A largely helical surface that mixes aliphatic side chains with amides and charges poses a double problem: a binder must cover the nonpolar carbon while replacing the hydrogen bonds that nearby polar groups would otherwise make with water. The site considered here belongs to a bacterial HTH hxlR-type domain-containing protein, and the binder is a nanobody. Structures and outcomes alike are computed, and no affinity is measured.

The target sequence is: MQSHDCRAVSAILQRIGDKWSVLIIQRLGEGPRRFNEIKRIIGGISQRMLTLTLRNLERDGLVSRTVTPTVPPRVDYALTELGRDLLIPVSALGQWAIQHTPCIEAARARFDASEAAETPQQDRVSAG

The starting nanobody is: QVQLVESGGGLVQAGGSLRLSCAASGSIDDAFGMGWYRQAPGKQRELVAAIIFGTGSYYADSVKGRFTLSRDNAKNTVYLQMNSLKPEDTAVYYCNVQKDKNYWGQGTQVTVSS

Predicted starting complex, target first:
Amino acid sequence: MQSHDCRAVSAILQRIGDKWSVLIIQRLGEGPRRFNEIKRIIGGISQRMLTLTLRNLERDGLVSRTVTPTVPPRVDYALTELGRDLLIPVSALGQWAIQHTPCIEAARARFDASEAAETPQQDRVSAG
Amino acid sequence: QVQLVESGGGLVQAGGSLRLSCAASGSIDDAFGMGWYRQAPGKQRELVAAIIFGTGSYYADSVKGRFTLSRDNAKNTVYLQMNSLKPEDTAVYYCNVQKDKNYWGQGTQVTVSS
């Protein structure tokens, strides 16, 4: 049966495709961080979205949450060994993207020019 | 919104050194990475060196050991130290930041005479 293996692969691919999860994994690669530190360095993420994303990463075993009983309690997030292992392919994908940025942008420009040529009058002329 | 301004290009003899700077306006805290590309006459733009935040720096094979990428977070600036320059390093060098989209600088010319 391949269905169990397909679901595990699909769950990991969802994390790679999730912008917030990737950013959090990357920045936790630099070391453990508190919630507000993560929120500051990710930029643009809401508190609700950060909370949800961290919970999902913890649930997947990629991030650990450690509570130190100070007043107020100190909460630190860090990559688990599994999370650090996932950083390897995430980093490789980033390297691929950076290496091929000129080619990707050229392809996007060609596509956008082709799309404009196919529907140039519909946006400006309703009869067209 | 990010604007990038390159500086530090110029004419240098083979074996010489140059240091390129790229100053970013606006926040780059949430960028995936930033780096330098170059384009020689009649050639396609190619990666020279890049930082991927959270992981590290990497370099094109042709510049490994000669070029060093560094970042000054306080000044929102990325540097490319180019040592042991060769005529084949002659190109326009562009700074890039990968964030919500790709941001490019205007380019700075580096010319290495033999």
């Amino acid at each position: 049966m391949q269905s169990h293996d397909c679901r595990a692969v699909s769950a990991i691919l969802q994390r790679i495709g999730d912008k917030w999860s990737v950013l959090i994994i990357q920045r936790l690669g630099e070391g453990p961080r508190r919630f507000n530190e993560i929120k500051r360095i990710i930029g643009g993420i809401s508190q609700r979205m950060l909370t949800l994303t961290l919970r999902n990463l913890e649930r997947d075993g990629l991030v650990s949450r450690t509570v130190t009983p100070t007043v107020p309690p100190r909460v630190d997030y860090a990559l688990t060994e599994l999370g650090r292992d996932l950083l390897i392919p995430v980093s490789a994908l980033g390297q691929w993207a950076i290496q091929h940025t000129p080619c990707i942008e050229a392809a996007r420009a060609r596509f956008d020019a082709s799309e404009a040529a196919e529907t140039p009058q519909q946006d400006r002329v309703s009869a067209g | 919104q990010v604007q990038l301004v390159e500086s530090g290009g110029g004419l240098v003899q083979a074996g010489g050194s140059l240091r390129l700077s790229c100053a970013a306006s606006g926040s780059i805290d949430d960028a995936f990475g930033m780096g330098w590309y170059r384009q020689a006459p009649g050639k396609q733009r190619e990666l020279v060196a890049a930082i991927i935040f959270g992981t590290g720096s990497y370099y094109a094979d042709s510049v490994k050991g000669r070029f060093t990428l560094s970042r000054d977070n306080a000044k929102n600036t990325v540097y490319l130290q180019m040592n042991s320059l060769k005529p084949e390093d002659t190109a326009v060098y562009y700074c890039n930041v990968q964030k919500d989209k790709n941001y490019w600088g205007q380019g700075t010319q580096v010319t290495v005479s033999s």

Numbering is sequential along each chain and follows no antibody scheme. Initially, CDR1 meets target Q26 and R27, while CDR2 spans from target R27 and E30 to L87, S91, Q95 and I98. The framework and CDR3 cover the target from I98 to E105. Each mutant is compared with the parent, the best design so far.

The interface after N102S is predicted to be about as stable as before. In CDR3, N102 hydrogen-bonds to target E105 and packs against it. The smaller serine keeps the bond without the packing, which suggests that the packing adds little. The parent is retained.

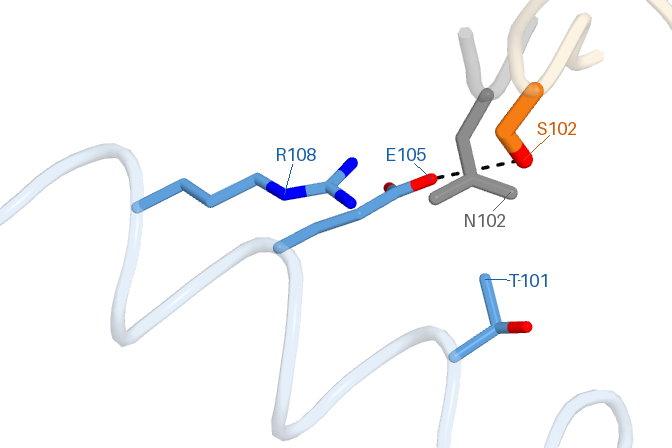
N102S beside target T101, E105 and R108, with the old side chain gray, the new one orange and target residues blue. These views use one predicted model apiece and draw its polar contacts as dashes; the text goes by what most predictions agree on, which may be fewer bonds.

Carrying I52F, the binder is expected to bind much like the parent. This CDR2 isoleucine rests on target Q95 and I98; phenylalanine keeps I98 and exchanges Q95 for Q26, V90, S91 and G94. Binder L47 meanwhile loses target Q99. The wider reach brings no net gain, and isoleucine stays.

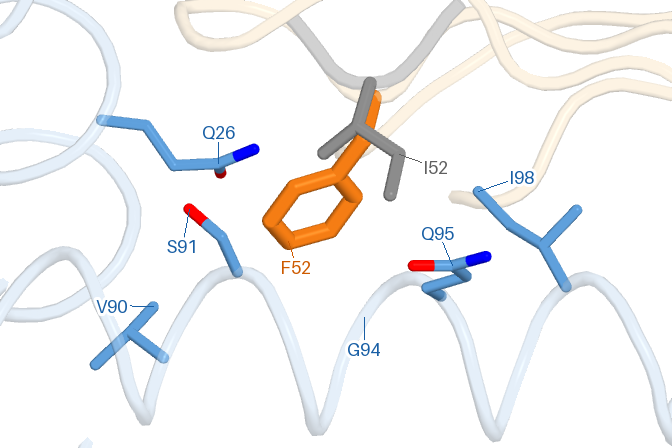
I52F among target Q26, V90, S91, G94, Q95 and I98.

The N102H mutant is predicted to show weaker binding than the parent and is set aside. It cannot be placed on the target with confidence, so its contacts are unknown. Possibly the ring fits poorly where asparagine bonds to target E105.

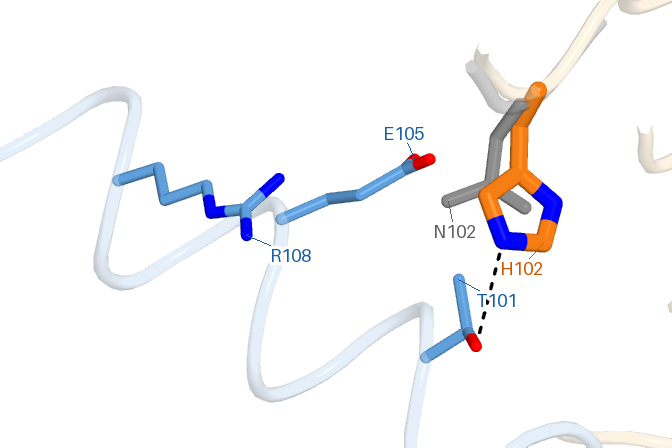
N102H with target T101, E105 and R108.

After F53N and N102R together, the computed interface is far less stable. In the parent, F53 of CDR2 lies against target R27 and N102 bonds to target E105, but the mutant has no reliable pose. Either mutation could be responsible, and neither is kept.

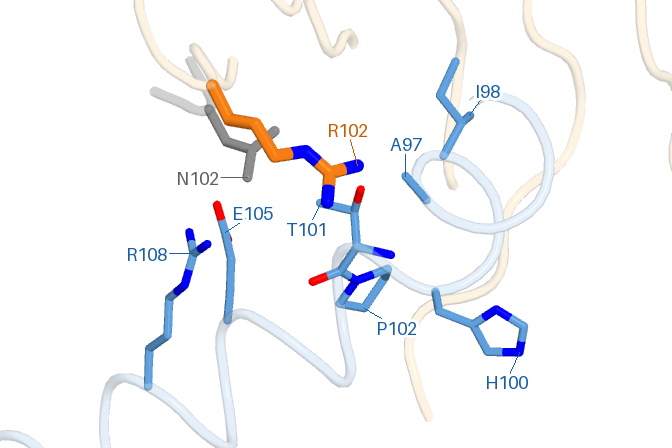
N102R, laid onto the parent's pose, near target T101, P102, E105 and R108.

With G33A and Y58K, the binder is predicted to bind better and becomes the parent. In CDR1, G33 has no steady contact, whereas alanine just grazes target I98. In CDR2, lysine preserves the tyrosine's packing on target Q95 and I98 and adds Q99, as its long, flexible chain allows. The two contributions cannot be separated.

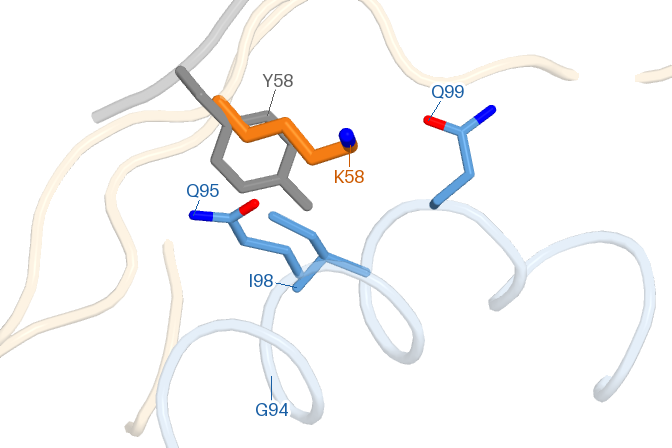
Y58K beside target G94, Q95, I98 and Q99.

The mutant combining D29P, D30N and F53W is expected to bind more weakly than the parent. In CDR1, D29 by now forms a salt bridge with target R40, a backbone hydrogen bond to R27 and a contact with I41; proline only touches G43. Binder residue 30 shifts from target G43 to a backbone bond with I42, and W53 keeps target R27 while adding a backbone bond to Q26. These gains may not repay the loss of the aspartate, and the parent stands.

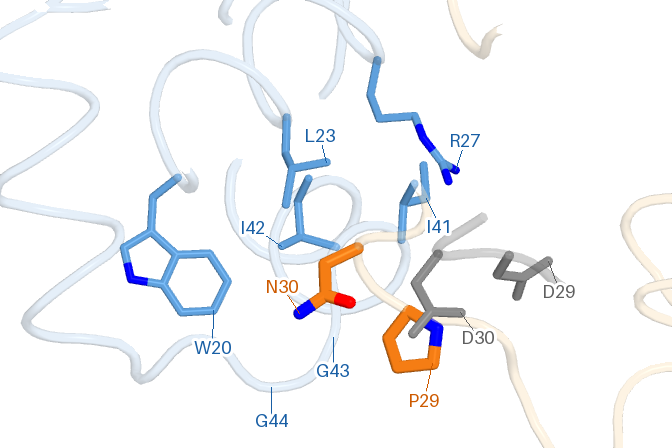
D29P and D30N near target R27, I41, I42 and G43.

The interface after F53I is modelled as more stable. Phenylalanine contacts only target R27, whereas isoleucine also packs against Q26 and makes a backbone hydrogen bond to it, perhaps because a smaller hydrophobic group lets the loop settle closer. Binder T55 trades packing on target L87 and S91 for a hydrogen bond to S91 and contact with Q95, and binder A33 closes onto target I98 as K58 leaves it. This mutant becomes the parent.

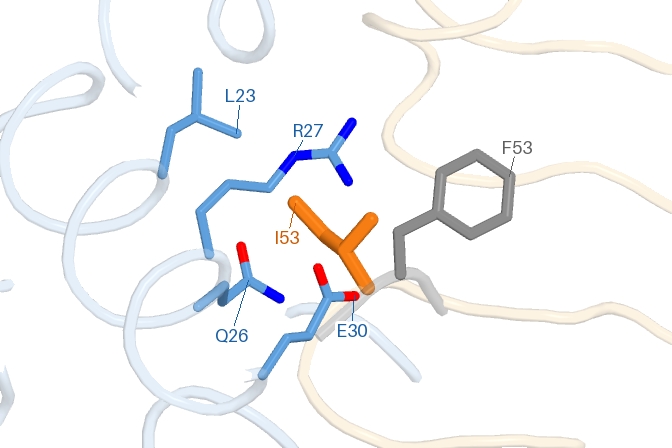
F53I with target L23, Q26, R27 and E30.

Carrying T55Y and Q98N, the binder is predicted to bind far worse. Tyrosine touches target S91 and Q95 but hydrogen-bonds to Q95 in place of S91. In CDR3, Q98 packs against target I98 and bonds to T101, while asparagine, a methylene shorter, holds neither. Backbone bonds to target R27 and E30 also vanish, and binder R71 approaches the like-charged R27. Both mutations are dropped.

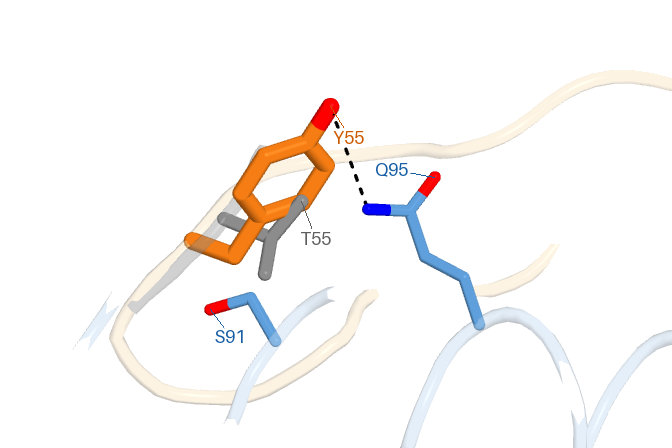
T55Y beside target S91 and Q95.

T55Y alone is expected to give far weaker binding than the parent and is not adopted. The ring lies on target L87 and S91, giving up threonine's bond to S91 and contact with Q95. Binder I53 also loses its hold on target Q26, suggesting that in this parent the bulky ring displaces CDR2.

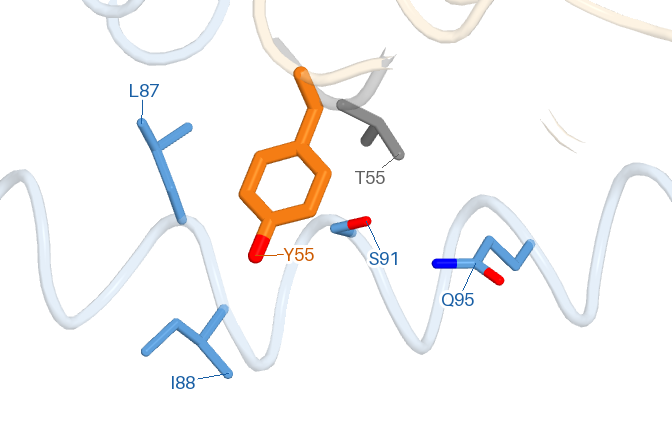
T55Y among target L87, I88, S91 and Q95.

After A31W and N102S, the modelled interface is less stable, so the parent is unchanged. Tryptophan in CDR1 merely keeps alanine's backbone bond to target R27, and serine keeps the bond to target E105. Despite some new packing elsewhere, binder I53 and G54 lose their backbone bonds to target Q26 and E30, and binder A33 leaves target I98.

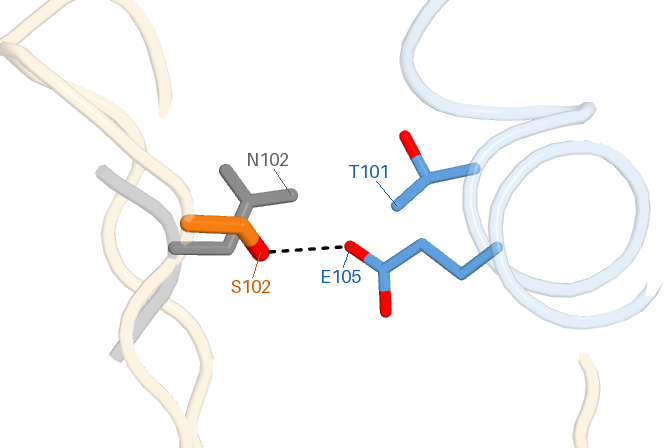
N102S with target T101 and E105.

With N102S alone, the binder is predicted to bind like the parent, which is retained. Serine again bonds to target E105 without packing, although hydrogen bonds to target S91 and T101 lapse elsewhere. This neutrality points to A31W, alone or in combination, as the source of the preceding loss.

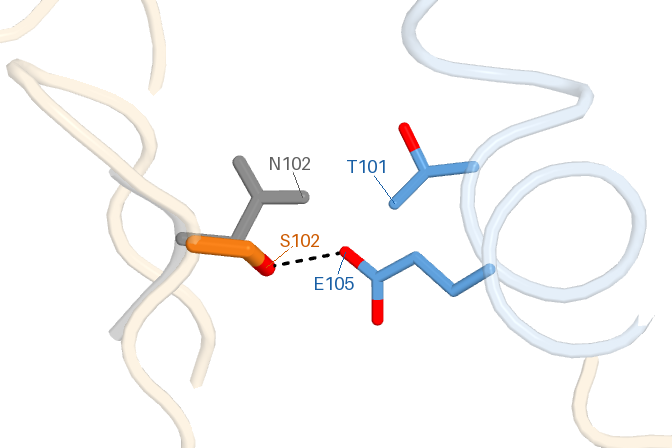
N102S beside target T101 and E105.

The mutant bearing F32Y, M34V and T55Y is expected to show stronger binding and becomes the parent. In CDR1, residue 32 rests on target L23 before and after, and residue 34 makes no steady contact in either form. Y55 gives up the bond to target S91 but stays on Q95, and this time binder I53 keeps target Q26. The contacts do not explain the gain. Since T55Y alone is strongly unfavorable, the CDR1 mutations may alter how the loops accommodate it.

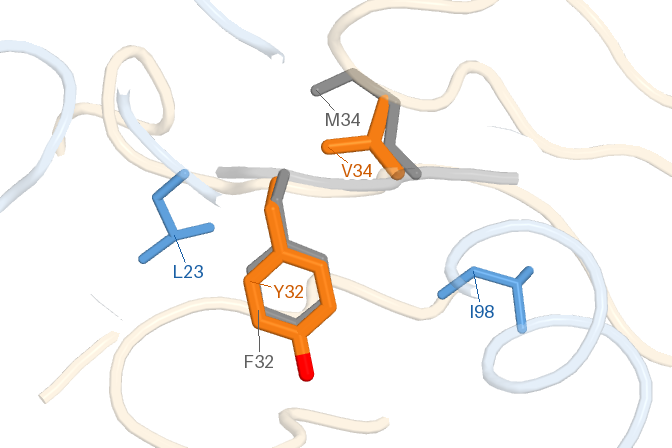
F32Y and M34V with target L23 and I98.

The interface after Y55D and N102H is computed to be far less stable. Parental Y55 rests on target Q95 and N102 bonds to target E105, but no dependable pose emerges for the mutant. Histidine is unfavorable in the starting design too, though aspartate's share is unknown. Neither is kept.

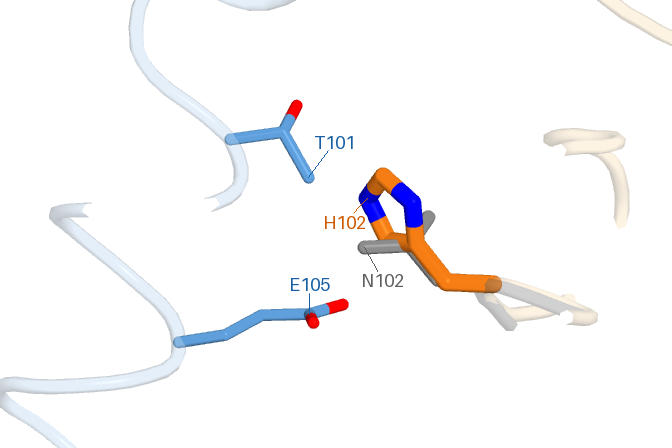
N102H, laid onto the parent's pose, beside target T101 and E105.

Carrying D29S, G54N and N102D, the binder is predicted to bind far worse and is discarded. Its placement is uncertain, so any explanation rests on the parent. Serine cannot reproduce the salt bridge to target R40, asparagine may disturb glycine's backbone bonds to target Q26 and E30, and aspartate would bring a negative charge toward target E105.

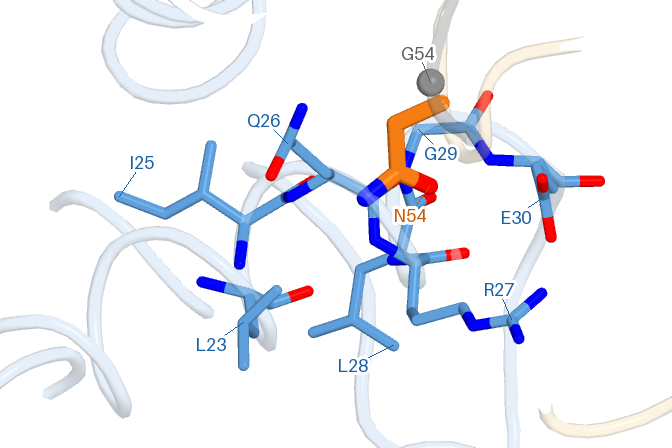
G54N, laid onto the parent's pose, near target Q26, R27, G29 and E30.

The mutant with A33G and G54L is expected to show far weaker binding. Without its methyl group, binder residue 33 only brushes target I98. Leucine packs among target I25, Q26, L87 and V90, but the backbone bonds of G54 disappear, as do CDR1 contacts with target R27, R40 and I41. Added hydrophobic contact apparently cannot compensate, and the parent stays.

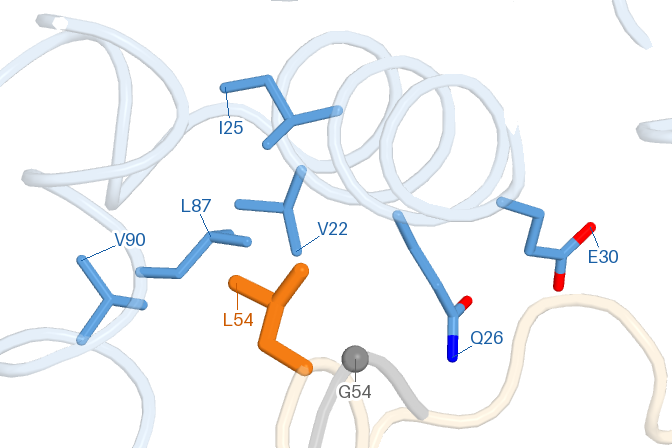
G54L among target I25, Q26, E30, L87 and V90.

After D29H, A50V and N102T, the predicted interface is far less stable. In CDR2, valine meets target I98 more fully than alanine does. However, histidine keeps only the backbone bond to target R27, losing the R40 salt bridge, and threonine touches target E105 without bonding. Binder A31 and I53 also lose backbone bonds. The polar losses plausibly dominate, and none of these mutations is kept.

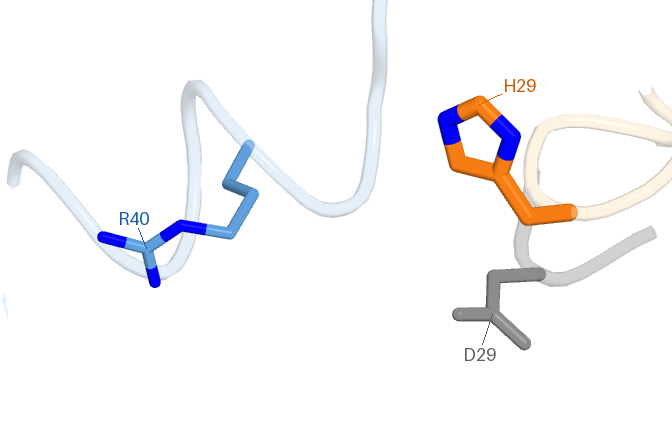
D29H beside target R40.

With G54P and Y55I, the binder is modelled to bind worse than the parent. Proline, which lacks a backbone NH, contacts target Q26, G29 and L87 but makes neither of glycine's hydrogen bonds. Isoleucine keeps target Q95 and adds S91, while binder I53 loses its bond to target Q26. Packing again seems a poor substitute for backbone bonding, and the parent is retained.

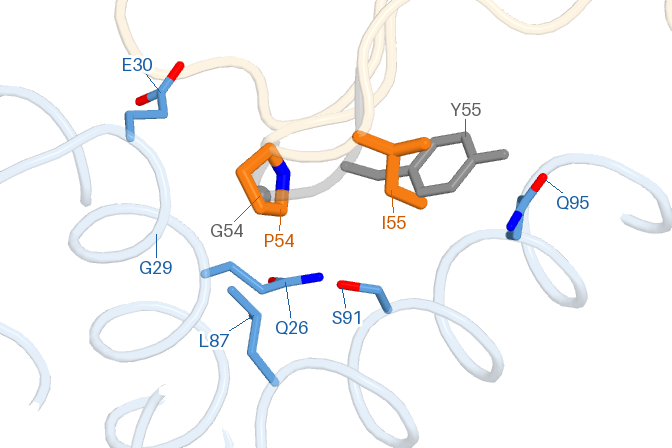
G54P and Y55I with target Q26, G29, E30, L87, S91 and Q95.

The best design overall carries F32Y, G33A, M34V, F53I, T55Y and Y58K. Its interface is confidently modelled, and it is predicted to bind far better than the starting nanobody.

Its sequence is: QVQLVESGGGLVQAGGSLRLSCAASGSIDDAYAVGWYRQAPGKQRELVAAIIIGYGSKYADSVKGRFTLSRDNAKNTVYLQMNSLKPEDTAVYYCNVQKDKNYWGQGTQVTVSS

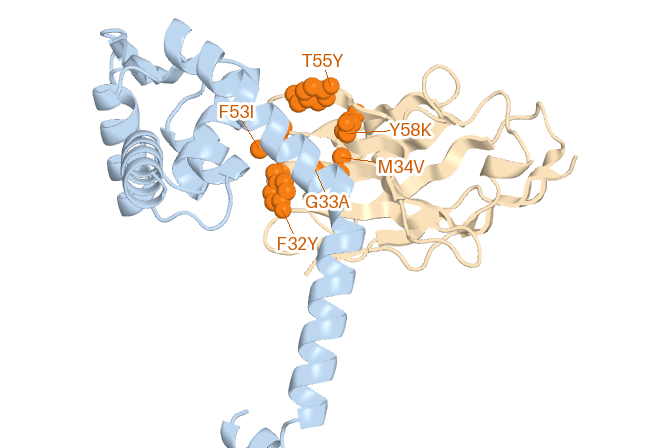
The final complex, with the target pale blue, the binder pale orange and side chains that differ from the start as orange spheres.

The predictions favor a binder that combines polar anchors with compact packing. Isoleucine at 53 and glycine at 54 go with backbone bonds to target Q26 and E30, while aspartate at 29 pairs with target R40. Alanine at 33, L47 and I52 cover target I98, framework Y37 bonds to its backbone, and lysine at 58 lies along target Q95 and Q99. Glutamine at 98 reaches target T101, and a small hydrogen-bonding side chain at 102, asparagine or serine, joins W104 at target E105.

The predictions disfavor histidine at binder position 102 and, on the evidence of combined mutations only, charge at that position, tryptophan at 31, shortening Q98, or replacing D29 or G54. Tyrosine at 55 is favored only alongside F32Y and M34V. Above all, they discourage extra packing that comes at the expense of the backbone hydrogen bonds to target Q26 and E30.